Student: One residue catches my eye on this target, a histidine on a loop beside a pocket, within reach of both a helix and the tail of the binder. What are the two chains?

Tutor: The target is a cupin domain-containing protein from Haladaptatus, possibly one domain of it. The binder is a minibinder of 65 residues.

Target: MTDPDPVVRRADDIEYEAVGAAEGMEKGVLIGDEQDAPNFAIRRFTLEPGAEVPEHTNEVEHEQYVLEGEYVVGIDGEEYEVEAGDSLLVPAGVVHWYRNESDVPGAFLCAVPNGDDEIRLV
Starting binder: SRAAREKEVRRIVRMALTALNMGDIRKGNILMGEAFSLANSEELVQIIRDMQQEAREDPDFFDPG

A model of the two together, with the target as the first chain:
């Protein structure tokens, strides 16, 4: 395995794609497999006003930092209102969901470890 | 309205596909049946089929964080 080269990606070069299982969510992989990141990926997700993401689980934990806006996150049966500057941990296997009930776009960073990270929904 | 019905069909299909992806086959099949029941036109049925195809083809379909 080759060690990765240093890389800087410019914000305008990130390709965002709609997340099909969600309404109003896009995902941009900032640094991940395409850069040969060895341990984890950092992704940026956006939540348009009215976005809805159904209940799901992941096989690995997700660490998140809220970049913009305010929205609701359900985690293990509890609801949390989050806003820019907040940090979250969603443990592996824990049911969670998102809903942007505001009229302001939301966004968060998401760090996820490499490996077999398939989404599991309840 | 047609637009409201389409929005609801899409919402239910997202939930159905998500449940199927997790291996909750019973929940997924119930929800998919509801989506097809609500789809009262060929256009809406095609939307369901298109979403099923997208889920098979897009590796990031089920990655909402």
């Amino acid at each position: 395995m080759t060690d990765p080269d240093p890389v800087v990606r410019r914000a305008d070069d990130i390709e965002y794609e709609a997340v099909g299982a969600a309404e109003g969510m896009e995902k941009g992989v900032l640094i991940g497999d395409e850069q040969d990141a060895p341990n984890f990926a950092i992704r940026r997700f956006t939540l348009e006003p009215g976005a809805e993401v159904p209940e799901h689980t992941n096989e690995v934990e997700h660490e998140q930092y809220v970049l913009e806006g305010e929205y609701v996150v359900g985690i293990d049966g509890e609801e949390y209102e989050v806003e820019a500057g907040d940090s979250l941990l969603v443990p592996a296997g824990v049911v969670h969901w998102y809903r942007n009930e505001s009229d302001v776009p939301g966004a968060f960073l998401c760090a996820v470890p490499n490996g077999d990270d398939e989404i599991r929904l309840v | 309205s047609r637009a409201a019905r389409e929005k609801e069909v899409r919402r239910i299909v997202r939930m159905a596909l998500t449940a199927l992806n997790m291996g909750d086959i019973r929940k997924g099949n119930i929800l998919m049946g509801e989506a097809f029941s609500l789809a009262n036109s060929e256009e809406l049925v095609q939307i369901i089929r298109d979403m099923q195809q997208e889920a098979r083809e897009d590796p990031d379909f089920f990655d909402p964080g």

Student: So the histidine is the target's H56. What surrounds it?

Tutor: In the starting model, the binder's M22 and P64 pack against H56, and the backbone of G65, the binder's last residue, hydrogen-bonds to the target's H56, H96 and Y98. Nearby, the binder's F61 lies on the target's G20 and A21, R14 pairs with the target's E23, and D63 pairs with the target's K27 and R43. All of this is computed: models supply the structures, and the outcomes are predictions from scoring those modelled interfaces, not measurements. Whether any design really binds is unknown.

Student: Then each trial is compared with the running best, at first the starting design. Trial 1 is K27F, on the binder's second helix. The binder's K27 has no steady contact with the target. What's the binding verdict on K27F?

Tutor: Indifferent: no real change in predicted binding, so the running best stays. F27 finds no steady contact either, which probably explains the result: a side chain that meets nothing has little to alter.

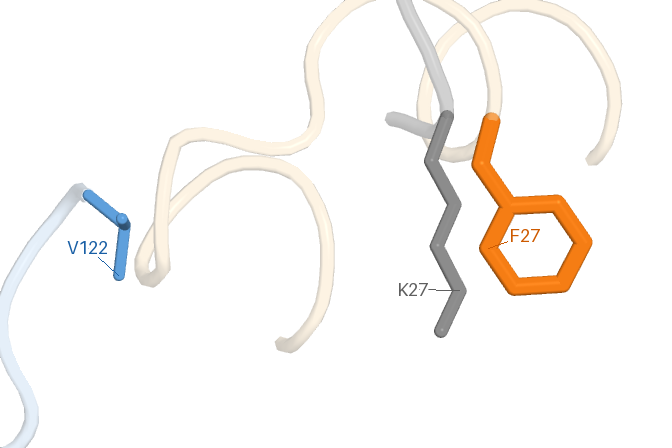
Close-up of K27F, with the old side chain gray, the new one orange and the target's residues blue, including V122. Here and below, any dashes link polar atoms that lie close in one sampled model; the discussion ignores those that don't recur across predictions.

Student: Trial 2 joins A19V + M22V + D60L. A19 touches nothing steadily, M22 packs on the target's H56, and D60 pairs with the target's K27 while sitting near the like-charged E17. Tell me plainly whether this helps or harms the binder's binding.

Tutor: It harms it, by prediction, and none of the three is kept. The model offers no dependable interface for the variant, so there are no new contacts to read. Nor can the loss be pinned on any one replacement.

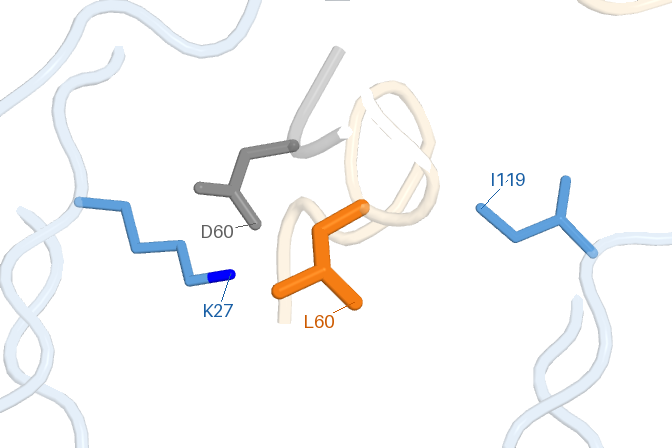
Close-up of D60L, with the target's K27 and I119.

Student: Trial 3 is P64I, in the binder's C-terminal loop. P64 packs on the target's V19, V53 and H56. Would the variant bind more tightly or more loosely than the running best?

Tutor: More tightly, and by a wide margin, in the predictions. I64 is carried forward. It still covers V19, V53 and H56, and now also reaches the target's A21, A22, M25 and P54. The likely reason is that a larger nonpolar side chain buries more of a mostly nonpolar patch.

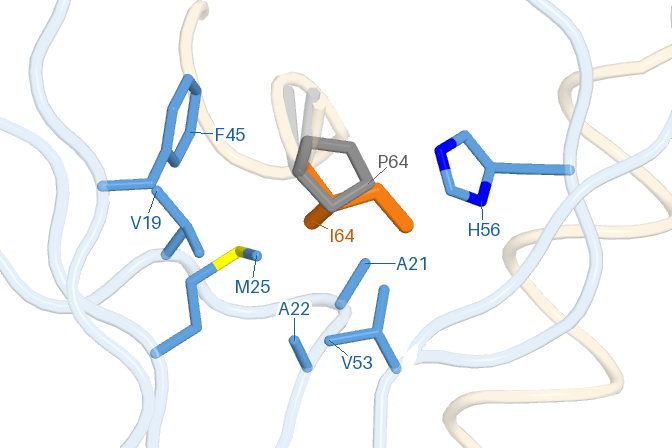
Close-up of P64I, with the target's V19, A21, A22, M25, F45, V53 and H56.

Student: Trial 4 is N21G + F61Y. N21, on the first helix, has no steady contact. F61 packs on the target's G20 and A21 and hydrogen-bonds to both, backbone to backbone. What is the expected binding outcome?

Tutor: Probably much diminished binding, so the running best stands. Yet Y61 keeps the packing and the backbone bond to A21, and its side chain hydrogen-bonds to the backbone of G20. G21 gains a backbone bond to the target's R120. The contacts don't explain so large a drop, and the trial can't say which replacement causes it.

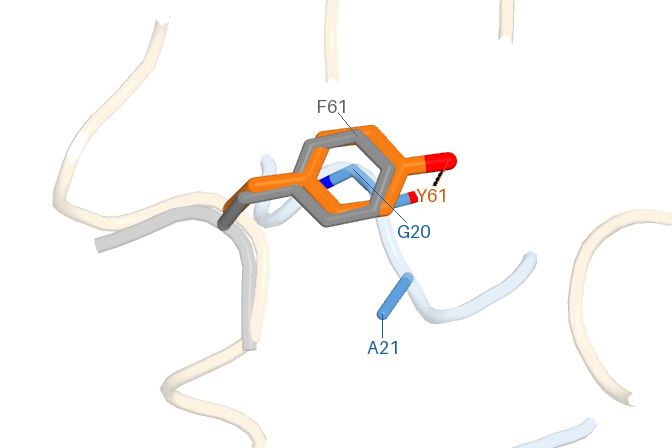
Close-up of F61Y, with the target's G20 and A21.

Student: Trial 5 is I64E, at the position that packs on the target's V19, A21, A22, M25, V53, P54 and H56. Predict the consequence for target engagement.

Tutor: Probably far weaker engagement, so I64 stays. No trustworthy interface comes out of the model. A negative charge is likely a poor match for a patch this rich in nonpolar side chains.

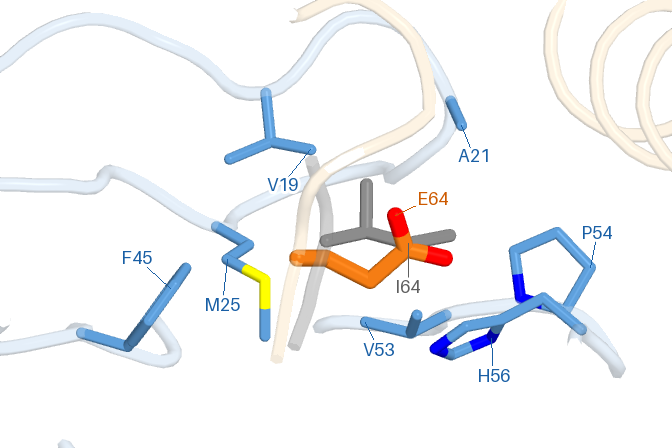
Close-up of I64E, with the target's V19, A21, M25, F45, V53, P54 and H56.

Student: Trial 6 is G65Q. G65 has no side chain to offer, but its backbone bonds to the target's H56, H96 and Y98. How do you rate it?

Tutor: Harmful, most likely, and severely so; G65 stays. Q65 does make new contacts: it packs on the target's F45, H62 and C110 and hydrogen-bonds to H62. Against that, the backbone bond to Y98 goes, the binder's D60 loses its salt bridge with the target's K27, and I64 lets go of A22 and P54. The gains probably don't repay the disturbance around them.

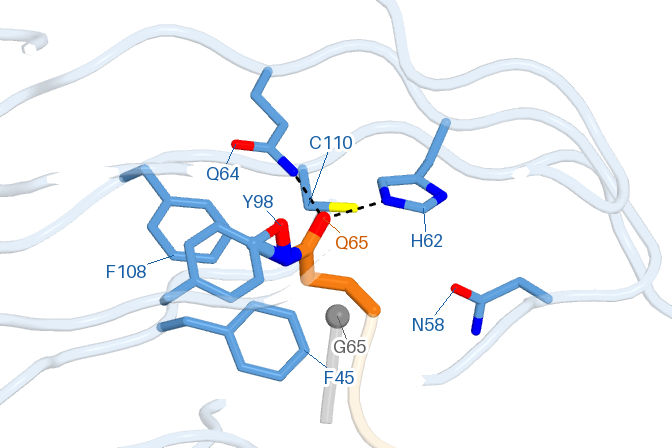
Close-up of G65Q, with the target's F45, N58, H62, Q64, Y98, F108 and C110.

Student: Trial 7 is D63E. D63 packs on the target's K27 and forms salt bridges with K27 and R43. What's the binding verdict when the charge is kept and the side chain lengthened?

Tutor: Unfavorable: much weaker predicted binding, so D63 stays. The model gives no reliable placement for E63. Since the charge is unchanged, the extra length is the likelier culprit.

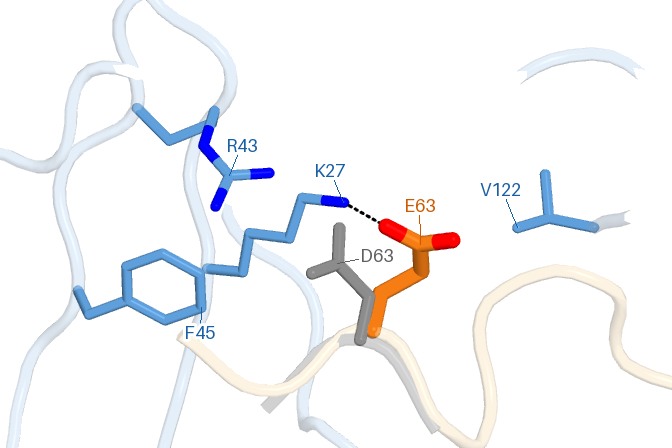
Close-up of D63E, with the target's K27, R43, F45 and V122.

Student: Trial 8 is F61W + D63V + G65S. That touches the packing on the target's G20 and A21, the salt bridges to K27 and R43, and the backbone bonds to H56, H96 and Y98. Does it help or harm?

Tutor: It harms binding badly, according to the predictions, and nothing is carried forward. No interface worth reading emerges. D63V removes the charge that pairs with K27 and R43, which may contribute, but three replacements at once can't be told apart.

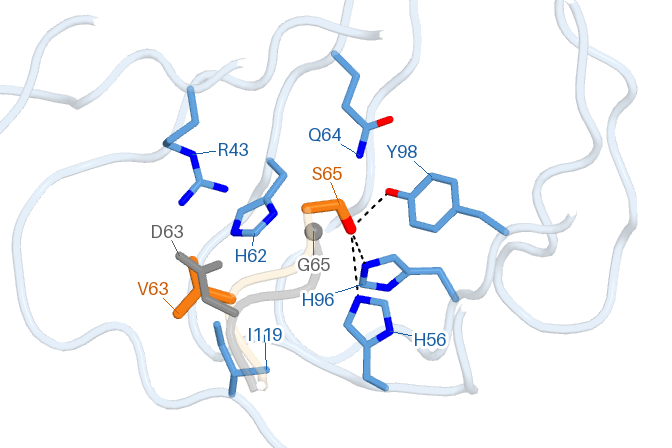
Close-up of G65S and D63V, with the target's R43, H56, H62, Q64, H96, Y98 and I119.

Student: Trial 9 is M22E + I64L + G65P. M22 packs on the target's H56, I64 covers the nonpolar patch, and G65 holds on by its backbone alone. More tightly or more loosely than the running best?

Tutor: More tightly, by prediction, and all three are carried forward. E22 packs on the target's H56 and T57 and hydrogen-bonds to T57's side chain and backbone. L64 keeps V19, A21, V53 and H56, gives up A22, M25 and P54, and gains a backbone bond to N58. P65 retains the backbone bonds and adds packing on M25, F45, Y98 and F108. Extra nonpolar contact at 65 is a plausible contributor, though this trial can't divide the credit. The D60 salt bridge is lost along the way.

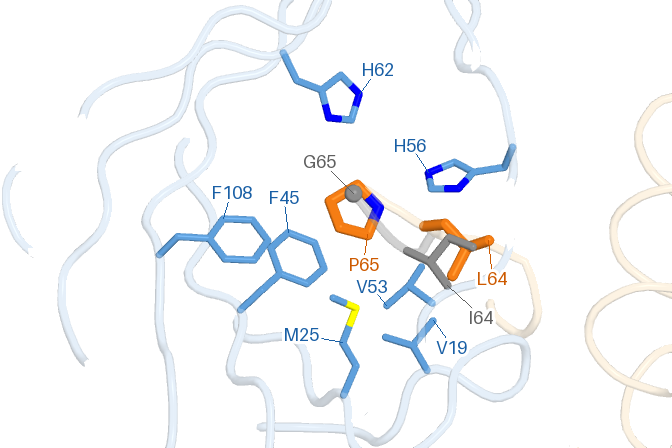
Close-up of I64L and G65P, with the target's V19, M25, F45, V53, H56, H62 and F108.

Student: Trial 10 is L64Q. L64 packs on the target's V19, A21, V53 and H56, with its backbone bonded to N58. What outcome is expected?

Tutor: Probably diminished binding, so L64 stays. Q64 keeps H56 and the backbone bond to N58, but loses V19, A21 and V53. A polar side chain likely suits those nonpolar neighbors less well.

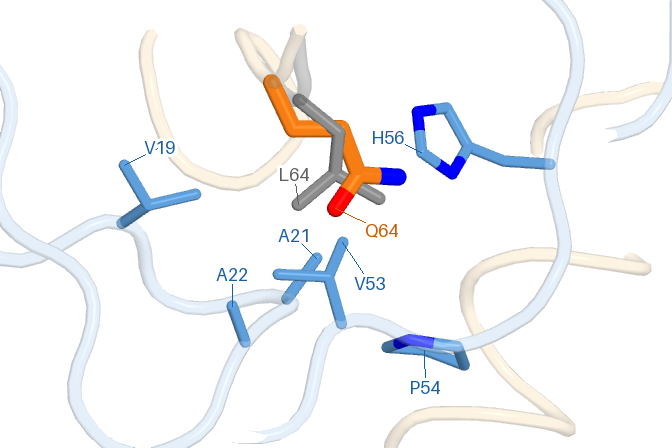
Close-up of L64Q, with the target's V19, A21, A22, V53, P54 and H56.

Student: Trial 11 is P65G, which takes away a side chain that packs on the target's M25, F45, Y98 and F108. The backbone there also bonds to H56, H96 and Y98. Predict the consequence.

Tutor: Probably weaker engagement, so P65 stays. G65 keeps every one of those backbone bonds but none of the packing. D60 recovers its salt bridge with the target's K27, and L64 regains A22 and P54 while losing its bond to N58. This trial isolates position 65, and the lost nonpolar packing is the likely cost.

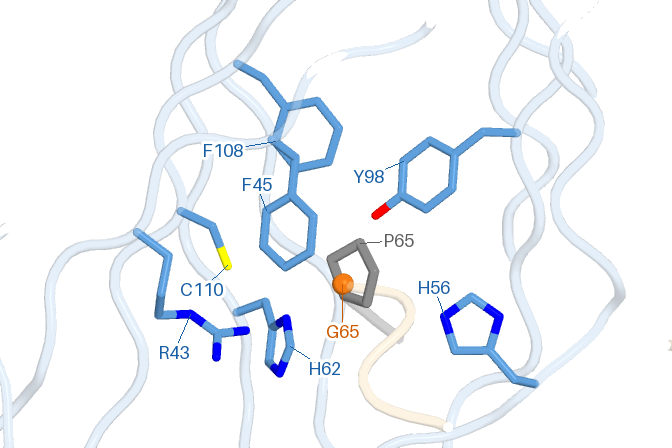
Close-up of P65G, with the target's R43, F45, H56, H62, Y98, F108 and C110.

Student: Trial 12 is K27Y + F62K + P65E. In the running best, the binder's K27 pairs with the target's E55, F62 packs on A21, and P65 fills its nonpolar surroundings. Your rating?

Tutor: Harmful, most likely, and heavily so; the running best is unchanged. The model finds no credible interface. Putting a charge at 65, among nonpolar neighbors, is a reasonable suspect, but the trial doesn't isolate it.

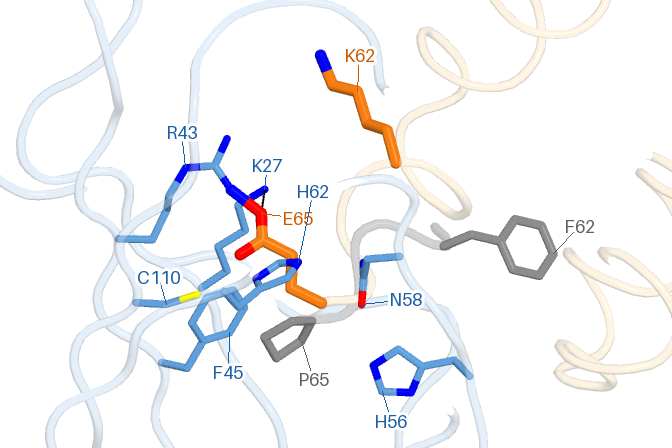
Close-up of P65E and F62K, with the target's K27, R43, F45, H56, N58, H62 and C110.

Student: Trial 13 is R14D + M15Q + D60W. R14 packs on the target's A21, A22 and E23 and forms a salt bridge with E23. M15 only grazes P54, and D60 sits near the like-charged E17. What's the verdict?

Tutor: Unfavorable: far weaker binding is predicted, and nothing is kept. There is no settled interface to inspect. R14D would swap an attraction to E23 for a repulsion, which may matter, though its companions could share the blame.

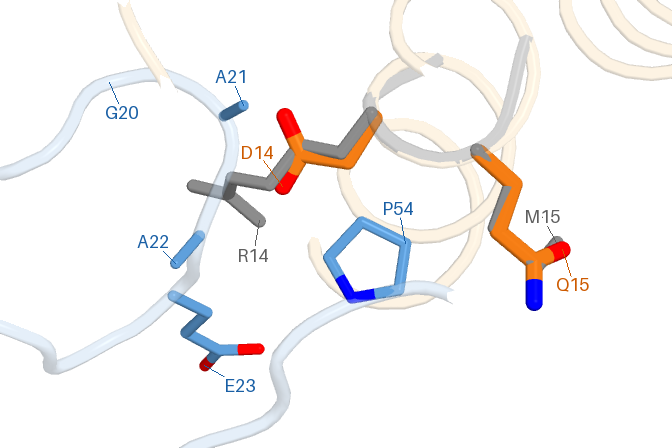
Close-up of R14D and M15Q, the variant laid onto the earlier design's pose, with the target's G20, A21, A22, E23 and P54.

Student: Trial 14 is A4E + E22M + L64A. A4 touches nothing steadily. E22 packs on the target's H56 and T57 and hydrogen-bonds to T57, while L64 covers V19, A21, V53 and H56 and bonds through its backbone to N58. Does this help or harm?

Tutor: It harms binding, in the predictions, and the running best stands. E4 still meets nothing. M22 packs on H56 but drops T57. A64 keeps H56 and the N58 bond, and loses the rest. R14 gains a side-chain bond to the backbone of A22. The smaller side chain at 64 probably leaves nonpolar surface uncovered, but E22M may count too.

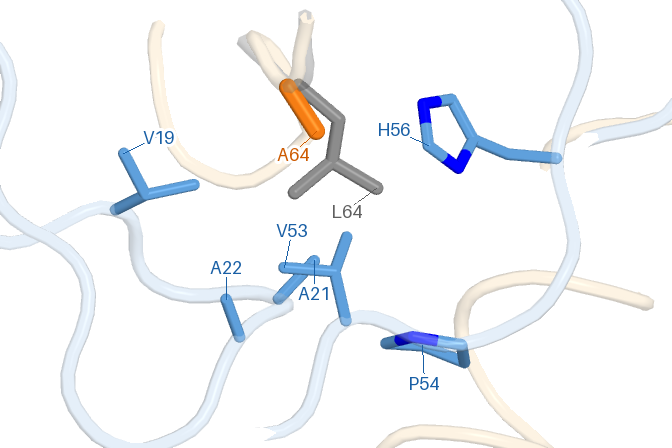
Close-up of L64A, with the target's V19, A21, A22, V53, P54 and H56.

Student: Trial 15 is T18I + D63G. T18, on the first helix, packs on the target's P54 and H56. D63 has its salt bridges with K27 and R43. Tighter or looser than the running best?

Tutor: Tighter, by prediction, and both replacements are carried forward. I18 keeps P54 and H56 and adds A21, a gain that fits its nonpolar character. G63 makes only faint contact with V19, K27 and F45, and both salt bridges are gone. So are E22's packing on T57, the binder K27's pairing with E55, and F62's packing on A21. The contacts explain the improvement only in part, and the two replacements aren't separated.

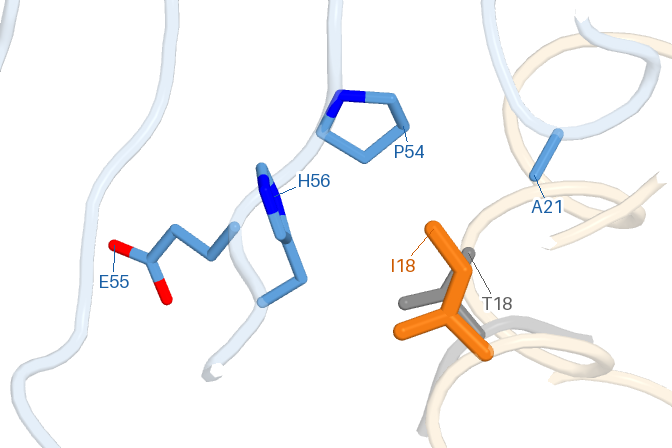
Close-up of T18I, with the target's A21, P54, E55 and H56.

Student: Trial 16 is R14N + F61G. R14 has its salt bridge with the target's E23 and packs on A21, A22 and E23; F61 packs on and bonds to G20 and A21. What outcome is expected?

Tutor: Probably greatly diminished binding, so R14 and F61 stay. The model yields no convincing interface. The pair gives up both a positive charge facing E23 and an aromatic ring, a likely cost that can't be split between them.

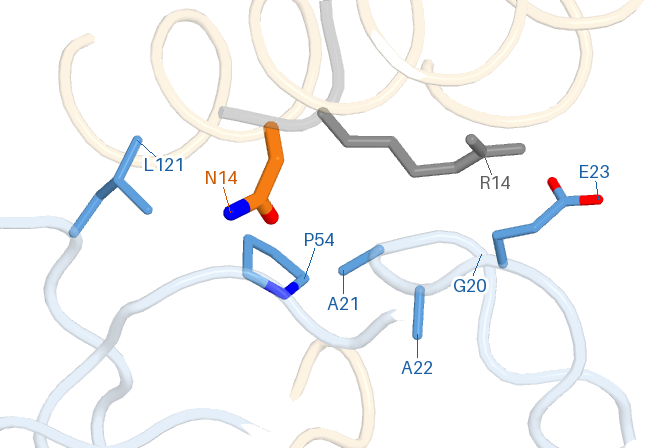
Close-up of R14N, with the target's G20, A21, A22, E23, P54 and L121.

Student: Which design comes out best overall?

Tutor: The one from trial 15, predicted to bind far better than the start. It carries T18I, M22E, D63G, P64L and G65P relative to the starting sequence.

Best design: SRAAREKEVRRIVRMALIALNEGDIRKGNILMGEAFSLANSEELVQIIRDMQQEAREDPDFFGLP

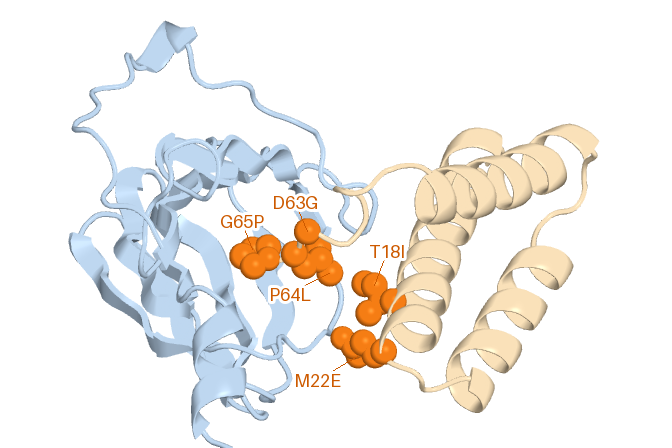
The whole final complex, target pale blue and binder pale orange, with the side chains that differ from the start shown as orange spheres.

Student: What does this target want from a binder, then?

Tutor: The predictions favor a nonpolar tail. Position 64 carries much of the interface and wants a branched, nonpolar side chain: isoleucine beats proline, and leucine sits in the best design, though the two are never compared alone. Glutamine and glutamate there are each predicted to hurt on their own, and alanine falls in a losing group. Position 65 favors proline over glycine, with its backbone bonds to H56, H96 and Y98 preserved. Glutamine fares badly there, and serine and glutamate appear only in losing groups.

On the first helix, keep R14 facing the target's E23; its aspartate and asparagine versions both lose, though always in company. I18 and E22 arrive in winning groups, so they are promising rather than proven. Keep F61 against G20 and A21, since every trial that changes it loses, again never alone.

Position 63 is a caution. Lengthening aspartate to glutamate is predicted to hurt, yet glycine sits in the best design, so a salt bridge there seems dispensable. Above all, avoid putting charged or polar side chains into the nonpolar surroundings of 64 and 65, and don't judge a design by its number of contacts: trials 4 and 6 both gain some and still fare far worse.